# Tuning a nanobody against the clostridial protein Q428_03345

The target is the UPF0102 protein Q428_03345 from Clostridia, or possibly one domain of it: MLSRNEVGKFGEKLACDFLIKNGYTILERNFRTRHGEIDIIAKDSDFIAFVEVKTRRSIKFGHPREAVDYFKQTKIKNIAIVYLSRAKLKNLNLRFDVVDIILDNDDKTKSITIIKNAF

The starting nanobody (VHH) is: QVQLQESGGGLVQAGDSLRLSCAASGRTFSIKTMGWFRQAPGKEREFVAASSWSTYYADSVKGRFTISRNNAKNTVYLQMNSLKPEDTAVYYCVAARFYVVSPGLSWELFRYWGQGTQVTVSS

Co-folded model of the target and the binder:
């Protein structure tokens, strides 16, 4: 059974591999500012995608999945502004994506999903 | 603010076909994904098919089921051919205001659900 740190690190690697498999080009990992961190920044066609990775264990019945809350969305948007300013990227389409990873009780991947335009 | 209404379920025999329909109403202008899940008694909800960034199918239904969509009518269809007893379930229509990419979608991603329509396939 993986620790929480191992689950987070494993989830980010899975997310990068899955994004690449689906045509993304990874631009940055763990981009940090004083406002926080964006897990993955990638290019998908004409979009720069700011990607949040969510990794969790599955509950067999009835437990609804929590959405990325408004506070987290605002944080990610603010960090994205810093990235774009430093990288001097202009005239690009922006998108905020989520990679949702659900593990089973043996910490094997039950599902992995890219959510494009999550917020 | 989005309502989904399924139709087309019923009792059929193994090998038969059924066509399910799901009409979306309400604030439908930004629906990006429509699809189908199913749930047999005592089991988790299982992904069946989705029309989203692309068209996705569960491995168990590939080659037998076809999803199609009429965006002008905000309606999604599921043509189910070569039905088997293991296809017996309540079939739920789902919708989302975002695109999804996955070989198998989690039911937990979807906020909008229909009431469900029973499909029973006898041997």
């Amino acid at each position: 059974m993986l620790s929480r740190n191992e689950v987070g690190k494993f989830g980010e690697k899975l997310a990068c591999d899955f994004l690449i498999k689906n045509g993304y080009t990874i631009l940055e990992r763990n981009f940090r500012t004083r406002h926080g961190e964006i897990d993955i920044i990638a290019k998908d066609s004409d979009f720069i995608a700011f990607v949040e990775v969510k990794t969790r264990r599955s509950i067999k019945f009835g437990h609804p999945r929590e959405a990325v809350d408004y506070f987290k969305q605002t944080k990610i948007k603010n960090i994205a502004i810093v990235y774009l300013s430093r990288a001097k990227l202009k005239n690009l389409n922006l998108r905020f994506d989520v990679v949702d990873i659900i593990l089973d009780n043996d910490d094997k991947t039950k599902s992995i999903t890219i959510i494009k335009n999550a917020f | 603010q989005v309502q989904l209404q399924e139709s087309g379920g019923g009792l059929v025999q193994a090998g038969d076909s059924l066509r399910l329909s799901c009409a979306a109403s309400g604030r439908t202008f930004s629906i990006k994904t429509m699809g189908w899940f199913r749930q047999a008694p005592g089991k988790e909800r299982e992904f069946v098919a989705a029309s989203s960034w692309s068209t996705y199918y569960a491995d168990s239904v590939k080659g037998r089921f076809t999803i199609s969509r009429n965006n002008a009518k905000n309606t999604v269809y599921l043509q189910m051919n070569s039905l088997k007893p293991e296809d017996t379930a309540v079939y739920y229509c789902v919708a989302a205001r975002f695109y999804v990419v996955s070989p198998g979608l989690s039911w937990e991603l979807f906020r909008y659900w229909g009431q469900g329509t029973q499909v029973t396939v006898s041997s």

The site centers on a target strand running from Lys110 to Ile115, with Lys116 just beyond it and helical Phe18 nearby. The nanobody's CDR3 lies along this strand, its Tyr99 and Val101 forming backbone hydrogen bonds with target Lys116 and Ile114. Residues are numbered sequentially along each chain, without an antibody numbering scheme.

Every structure and outcome here is computed, with nothing measured in a laboratory. Each step applies nanobody mutations to the best design so far and is compared with it.

## 1. What does F98I + V100I do?

Prediction: Predicted affinity decreases. In the starting CDR3, Phe98 rests on target Ile115 and Val100 on target Thr113. The variant has no reliable pose, so its contacts are unknown. Losing a flat ring or crowding Thr113 could each be responsible.

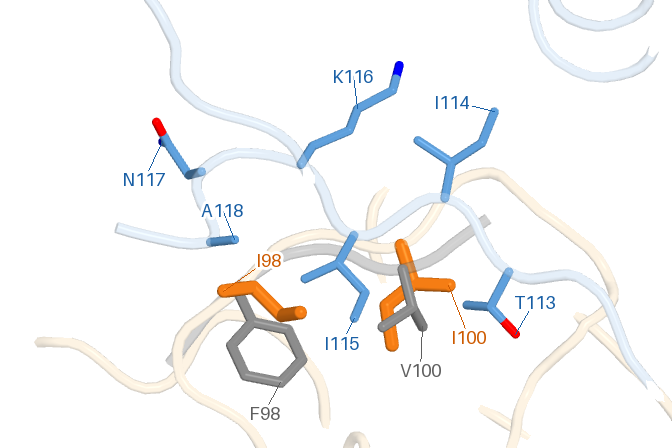
F98I + V100I overlaid on the earlier pose near target Thr113 and Ile115, with old side chains gray, new ones orange and target residues blue. Dashes in these pictures mark polar contacts in a single prediction; the text follows the consensus of the predictions, so the two can differ.

## 2. How does W53D + F98S fare?

Prediction: The variant is a poorer predicted binder. Trp53, in CDR2, lies against target Lys116, while Phe98 covers target Ile115. Both rings give way to small polar groups, and no dependable pose emerges. Serine may be too small to shield Ile115, though the two effects cannot be separated.

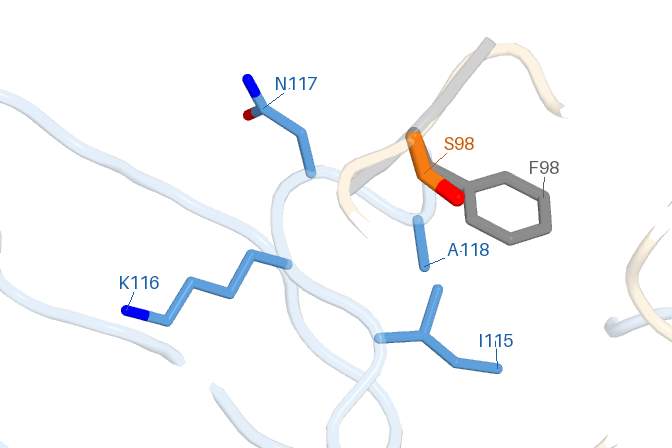
F98S overlaid on the earlier pose, beside target Ile115 and Lys116.

## 3. What happens with G104N?

Prediction: Predicted affinity increases. Gly104, in CDR3, only brushes target Ser111, Ile112 and Thr113, and asparagine just grazes target Lys110 and Ser111. A small amide plausibly suits these polar neighbors, but such faint contacts do not explain the gain. G104N is carried forward.

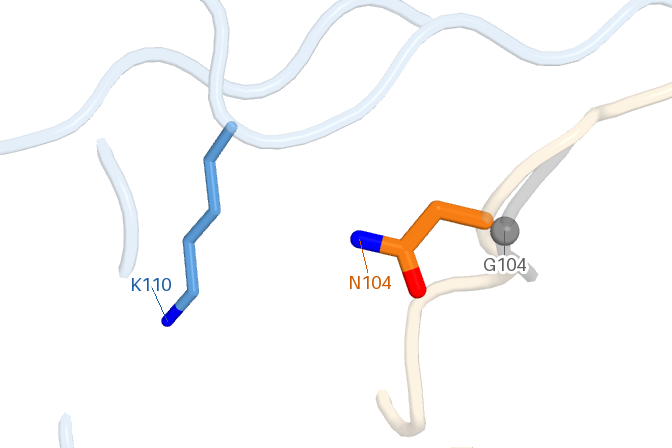
G104N next to target Lys110.

## 4. What is the effect of S102Y?

Prediction: The nanobody is predicted to bind much more weakly. Its Ser102 hydrogen-bonds to the backbone of target Ile112, and both bonds to and packs against target Thr113. With tyrosine, the complex cannot be modelled with confidence. The bulky ring probably cannot fit where serine's short hydroxyl tucks against the strand.

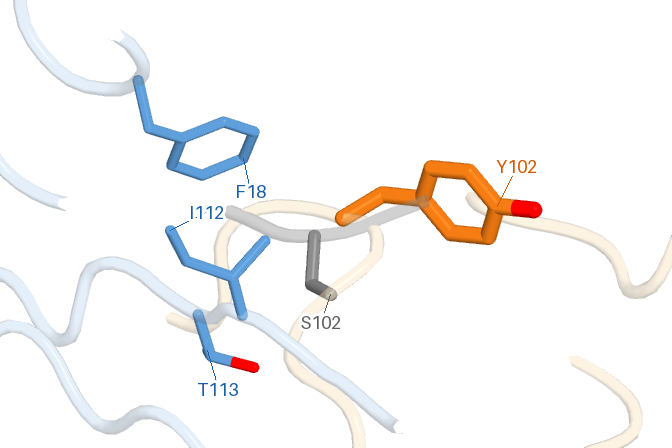
S102Y overlaid on the earlier pose, among target Phe18, Ile112 and Thr113.

## 5. What does V100Y + F110R change?

Prediction: Predicted affinity is far lower. In CDR3, Val100 sits on target Thr113 and Phe110 lightly touches target Pro64. The variant's placement is uncertain. Both enlargements of Val100 accompany losses, hinting at limited room, but neither is tested alone, and the new charge may also matter.

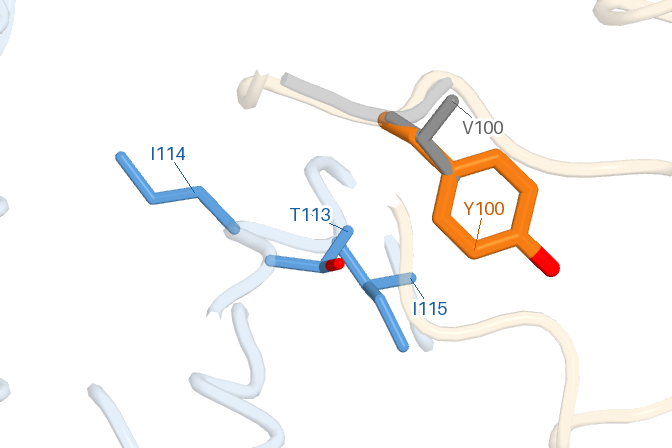
V100Y overlaid on the earlier pose, along target Thr113, Ile114 and Ile115.

## 6. How does N104R + E108D compare?

Prediction: Predicted affinity decreases sharply. Asn104 makes only glancing contacts, but CDR3's Glu108 forms a salt bridge with target Arg56, hydrogen-bonds to the backbone of target Ile59 and packs against target Ile102. No trustworthy pose results. The shorter aspartate may fall short of those partners, or the arginine may be repelled by target Lys110.

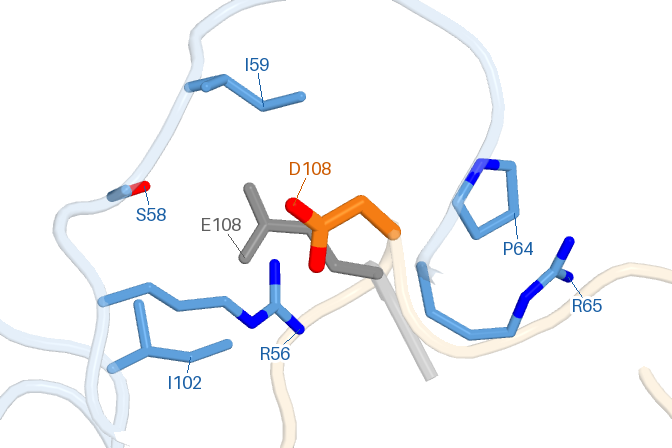
E108D overlaid on the earlier pose, near target Arg56, Ile59 and Ile102.

## 7. What follows from F98M + L109V?

Prediction: This is a much poorer predicted binder. Phe98 contacts target Ile115, and Leu109, also in CDR3, leans on target Asp100 and Thr113. The variant finds no convincing position. Both replacements are nonpolar, so shape or reach may matter here beyond hydrophobicity.

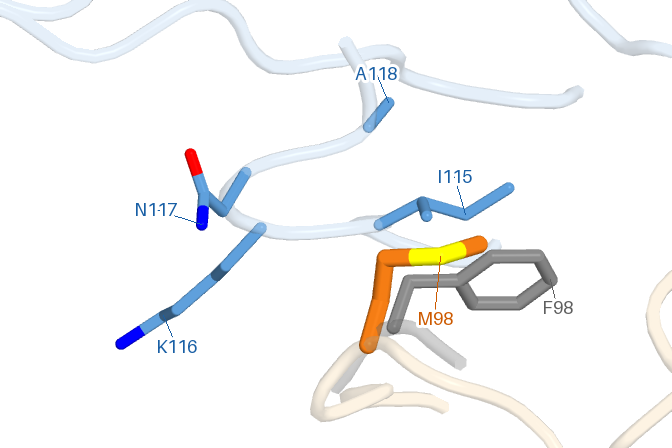
F98M beside target Ile115 and Lys116.

## 8. What does F98Y + N104Y do?

Prediction: Predicted affinity is lower. Tyrosine preserves the ring that Phe98 presents to target Ile115, while adding considerable bulk where Asn104 skims target Lys110 and Ser111. The pose is too uncertain to show which change is at fault.

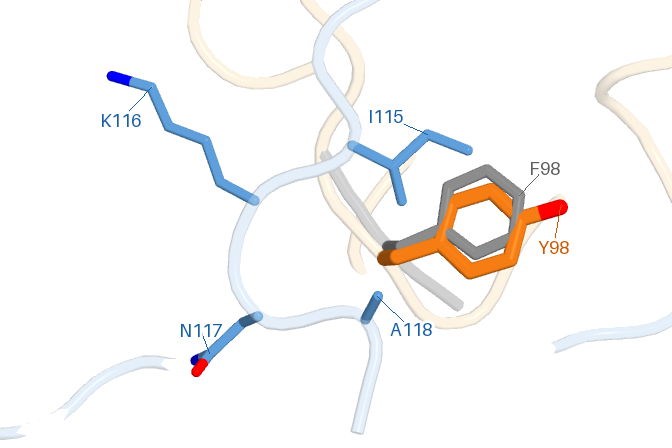
F98Y near target Ile115 and Lys116.

## 9. How does F98Y + P103N fare?

Prediction: The variant is predicted to bind more tightly. Tyr98 retains the contact with target Ile115. In CDR3, Pro103 packs only against target Phe18, whereas Asn103 also packs against target Ile112 and makes hydrogen bonds to its backbone, one from its own backbone. Proline has no backbone NH, so replacing it may extend the pairing with the strand, although this mutation is not isolated.

Elsewhere, Asn104 gains a hydrogen bond to the backbone of target Lys110 and packs against target Ser111, and nanobody Arg111 forms a salt bridge with target Glu66. The salt bridges from nanobody Glu44 to target Lys110 and Glu108 to target Arg56 disappear, as does Val101's contact with target Lys116. Both mutations are carried forward, and N104Y becomes the likelier cause of the loss in step 8.

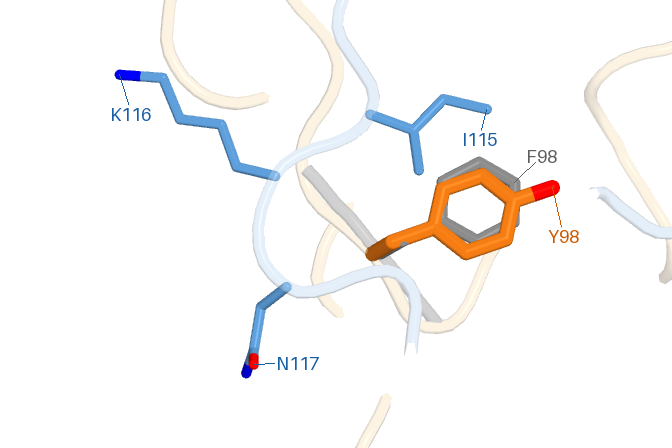
F98Y with target Ile115, Lys116 and Asn117.

## 10. What happens with R97Q + V101I?

Prediction: Predicted affinity is about the same. Neither arginine nor glutamine at CDR3 position 97 holds a steady target contact. Ile101 keeps valine's backbone bond and packing with target Ile114 and also reaches target Phe18, Asn22 and Lys116. Nanobody Glu108 regains its salt bridge while Arg111 loses its own. The pair is not adopted.

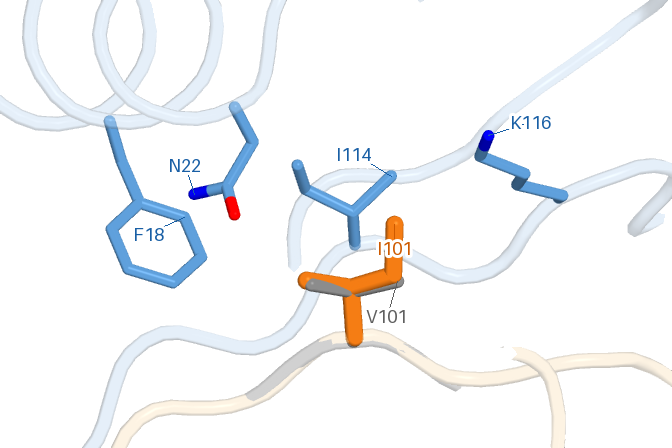
V101I among target Phe18, Asn22, Ile114 and Lys116.

## 11. What is the effect of W53R + Y98F?

Prediction: Predicted affinity barely moves. Arg53 replaces tryptophan's packing with a positive charge close to target Lys116, while Phe98 covers target Ile115 as tyrosine does. The Glu44 and Glu108 salt bridges return, and nanobody Arg45 bonds to the backbone of target Gly62, perhaps offsetting any repulsion. Tyr98's hydroxyl appears dispensable, but the best design so far is retained.

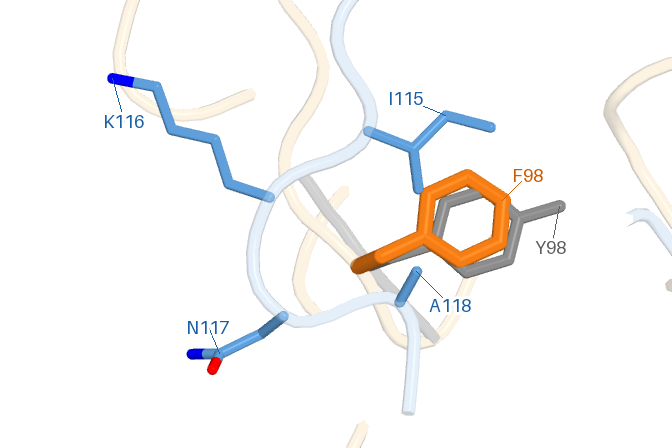
Y98F beside target Ile115 and Lys116.

## 12. What does W53Q + F110Y change?

Prediction: The nanobody is predicted to bind more weakly. Gln53 trades tryptophan's packing on target Lys116 for a hydrogen bond to it. Nanobody Phe110 has no steady contact at this stage, and tyrosine scarcely reaches target Pro64. These contacts leave the decline unexplained.

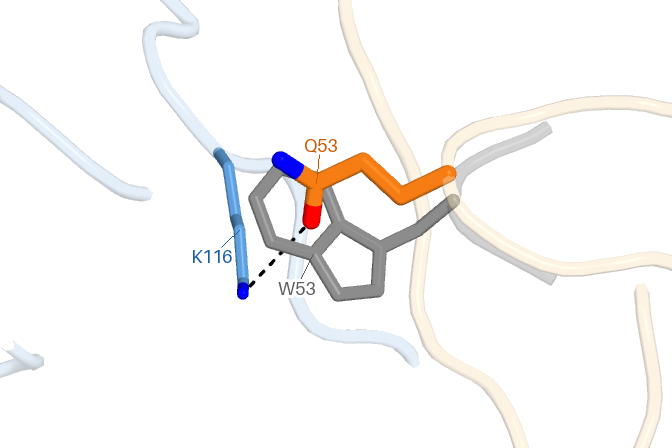
W53Q next to target Lys116.

## 13. How does R97Q compare?

Prediction: Predicted affinity is essentially unchanged. Position 97 again stays clear of the target with either side chain. The salt bridge between nanobody Glu108 and target Arg56 reappears without evident benefit, and Arg97 stays.

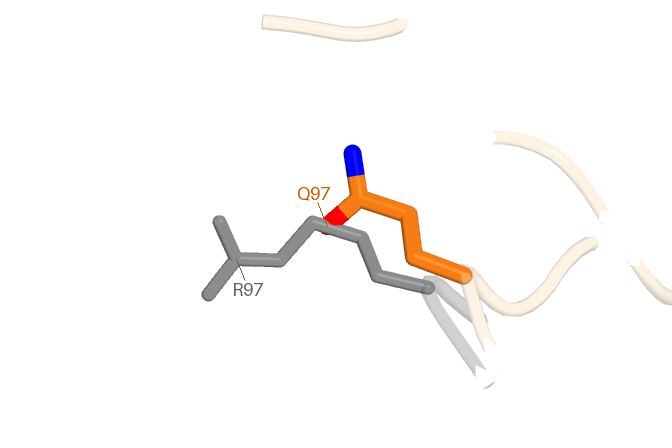
R97Q, with no target residue close enough to draw.

## 14. What follows from W53S + S106Q?

Prediction: Predicted affinity is higher. Ser53 gives up tryptophan's contact with target Lys116 and makes no steady replacement. In CDR3, Ser106 only grazes target Ile102 and Ser111, whereas the longer Gln106 packs against both and against target Lys110. That extra reach into a partly polar patch may account for the gain, though neither mutation is tested alone. Both are carried forward.

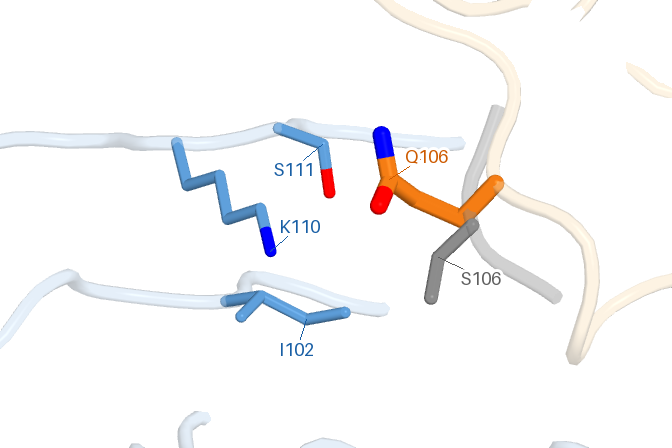
S106Q with target Ile102, Lys110 and Ser111.

## 15. What does V101I do?

Prediction: The variant is a comparable predicted binder. Val101 now packs against target Asn22 and Ile114 and bonds to the latter's backbone. Isoleucine preserves all this and adds target Phe18 and Lys116. As in step 10, broader contact brings no clear advantage, so valine remains.

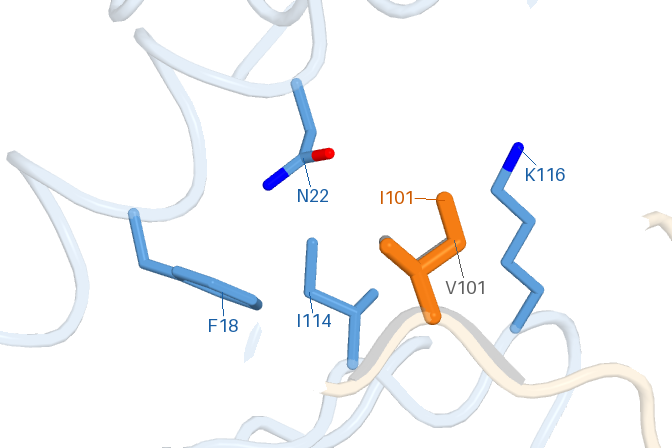
V101I surrounded by target Phe18, Asn22, Ile114 and Lys116.

## The resulting design and what the target wants

The best design overall comes from step 14 and carries W53S + F98Y + P103N + G104N + S106Q. Its predicted affinity is far higher than the starting nanobody's, and its modelled interface is moderately confident.

Its sequence is: QVQLQESGGGLVQAGDSLRLSCAASGRTFSIKTMGWFRQAPGKEREFVAASSSSTYYADSVKGRFTISRNNAKNTVYLQMNSLKPEDTAVYYCVAARYYVVSNNLQWELFRYWGQGTQVTVSS

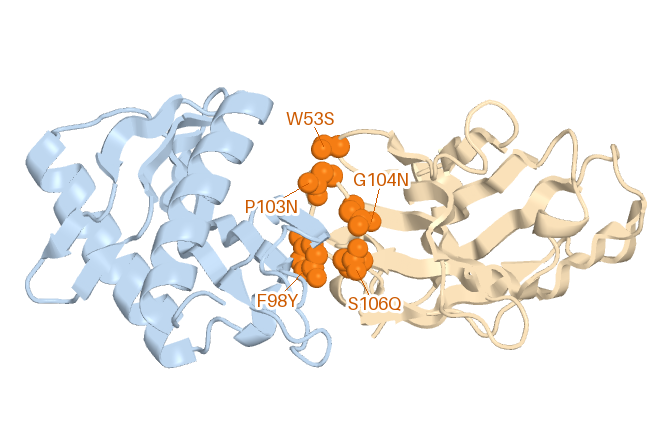
The whole final complex, with the target pale blue, the nanobody pale orange and side chains that differ from the start as orange spheres.

The predictions favor a CDR3 that follows the target strand closely, with backbone hydrogen bonds from nanobody positions 99, 101 and 103 to target Lys116, Ile114 and Ile112. The clearest single-mutation evidence supports a small serine at 102 and asparagine over glycine at 104. Valine and isoleucine serve equally at 101, and position 97 accepts glutamine.

Combined mutations suggest an aromatic ring at 98 over target Ile115, Val100 and Leu109 against target Thr113, asparagine in place of proline at 103, and glutamine at 106 reaching target Ile102, Lys110 and Ser111. Tryptophan at 53 is not required, and salt bridges come and go without tracking predicted affinity.

The predictions argue most directly against tyrosine at 102. With less certainty, they also disfavor bulkier residues at 100 or 104, nonaromatic ones at 98, and shorter ones at 108 or 109.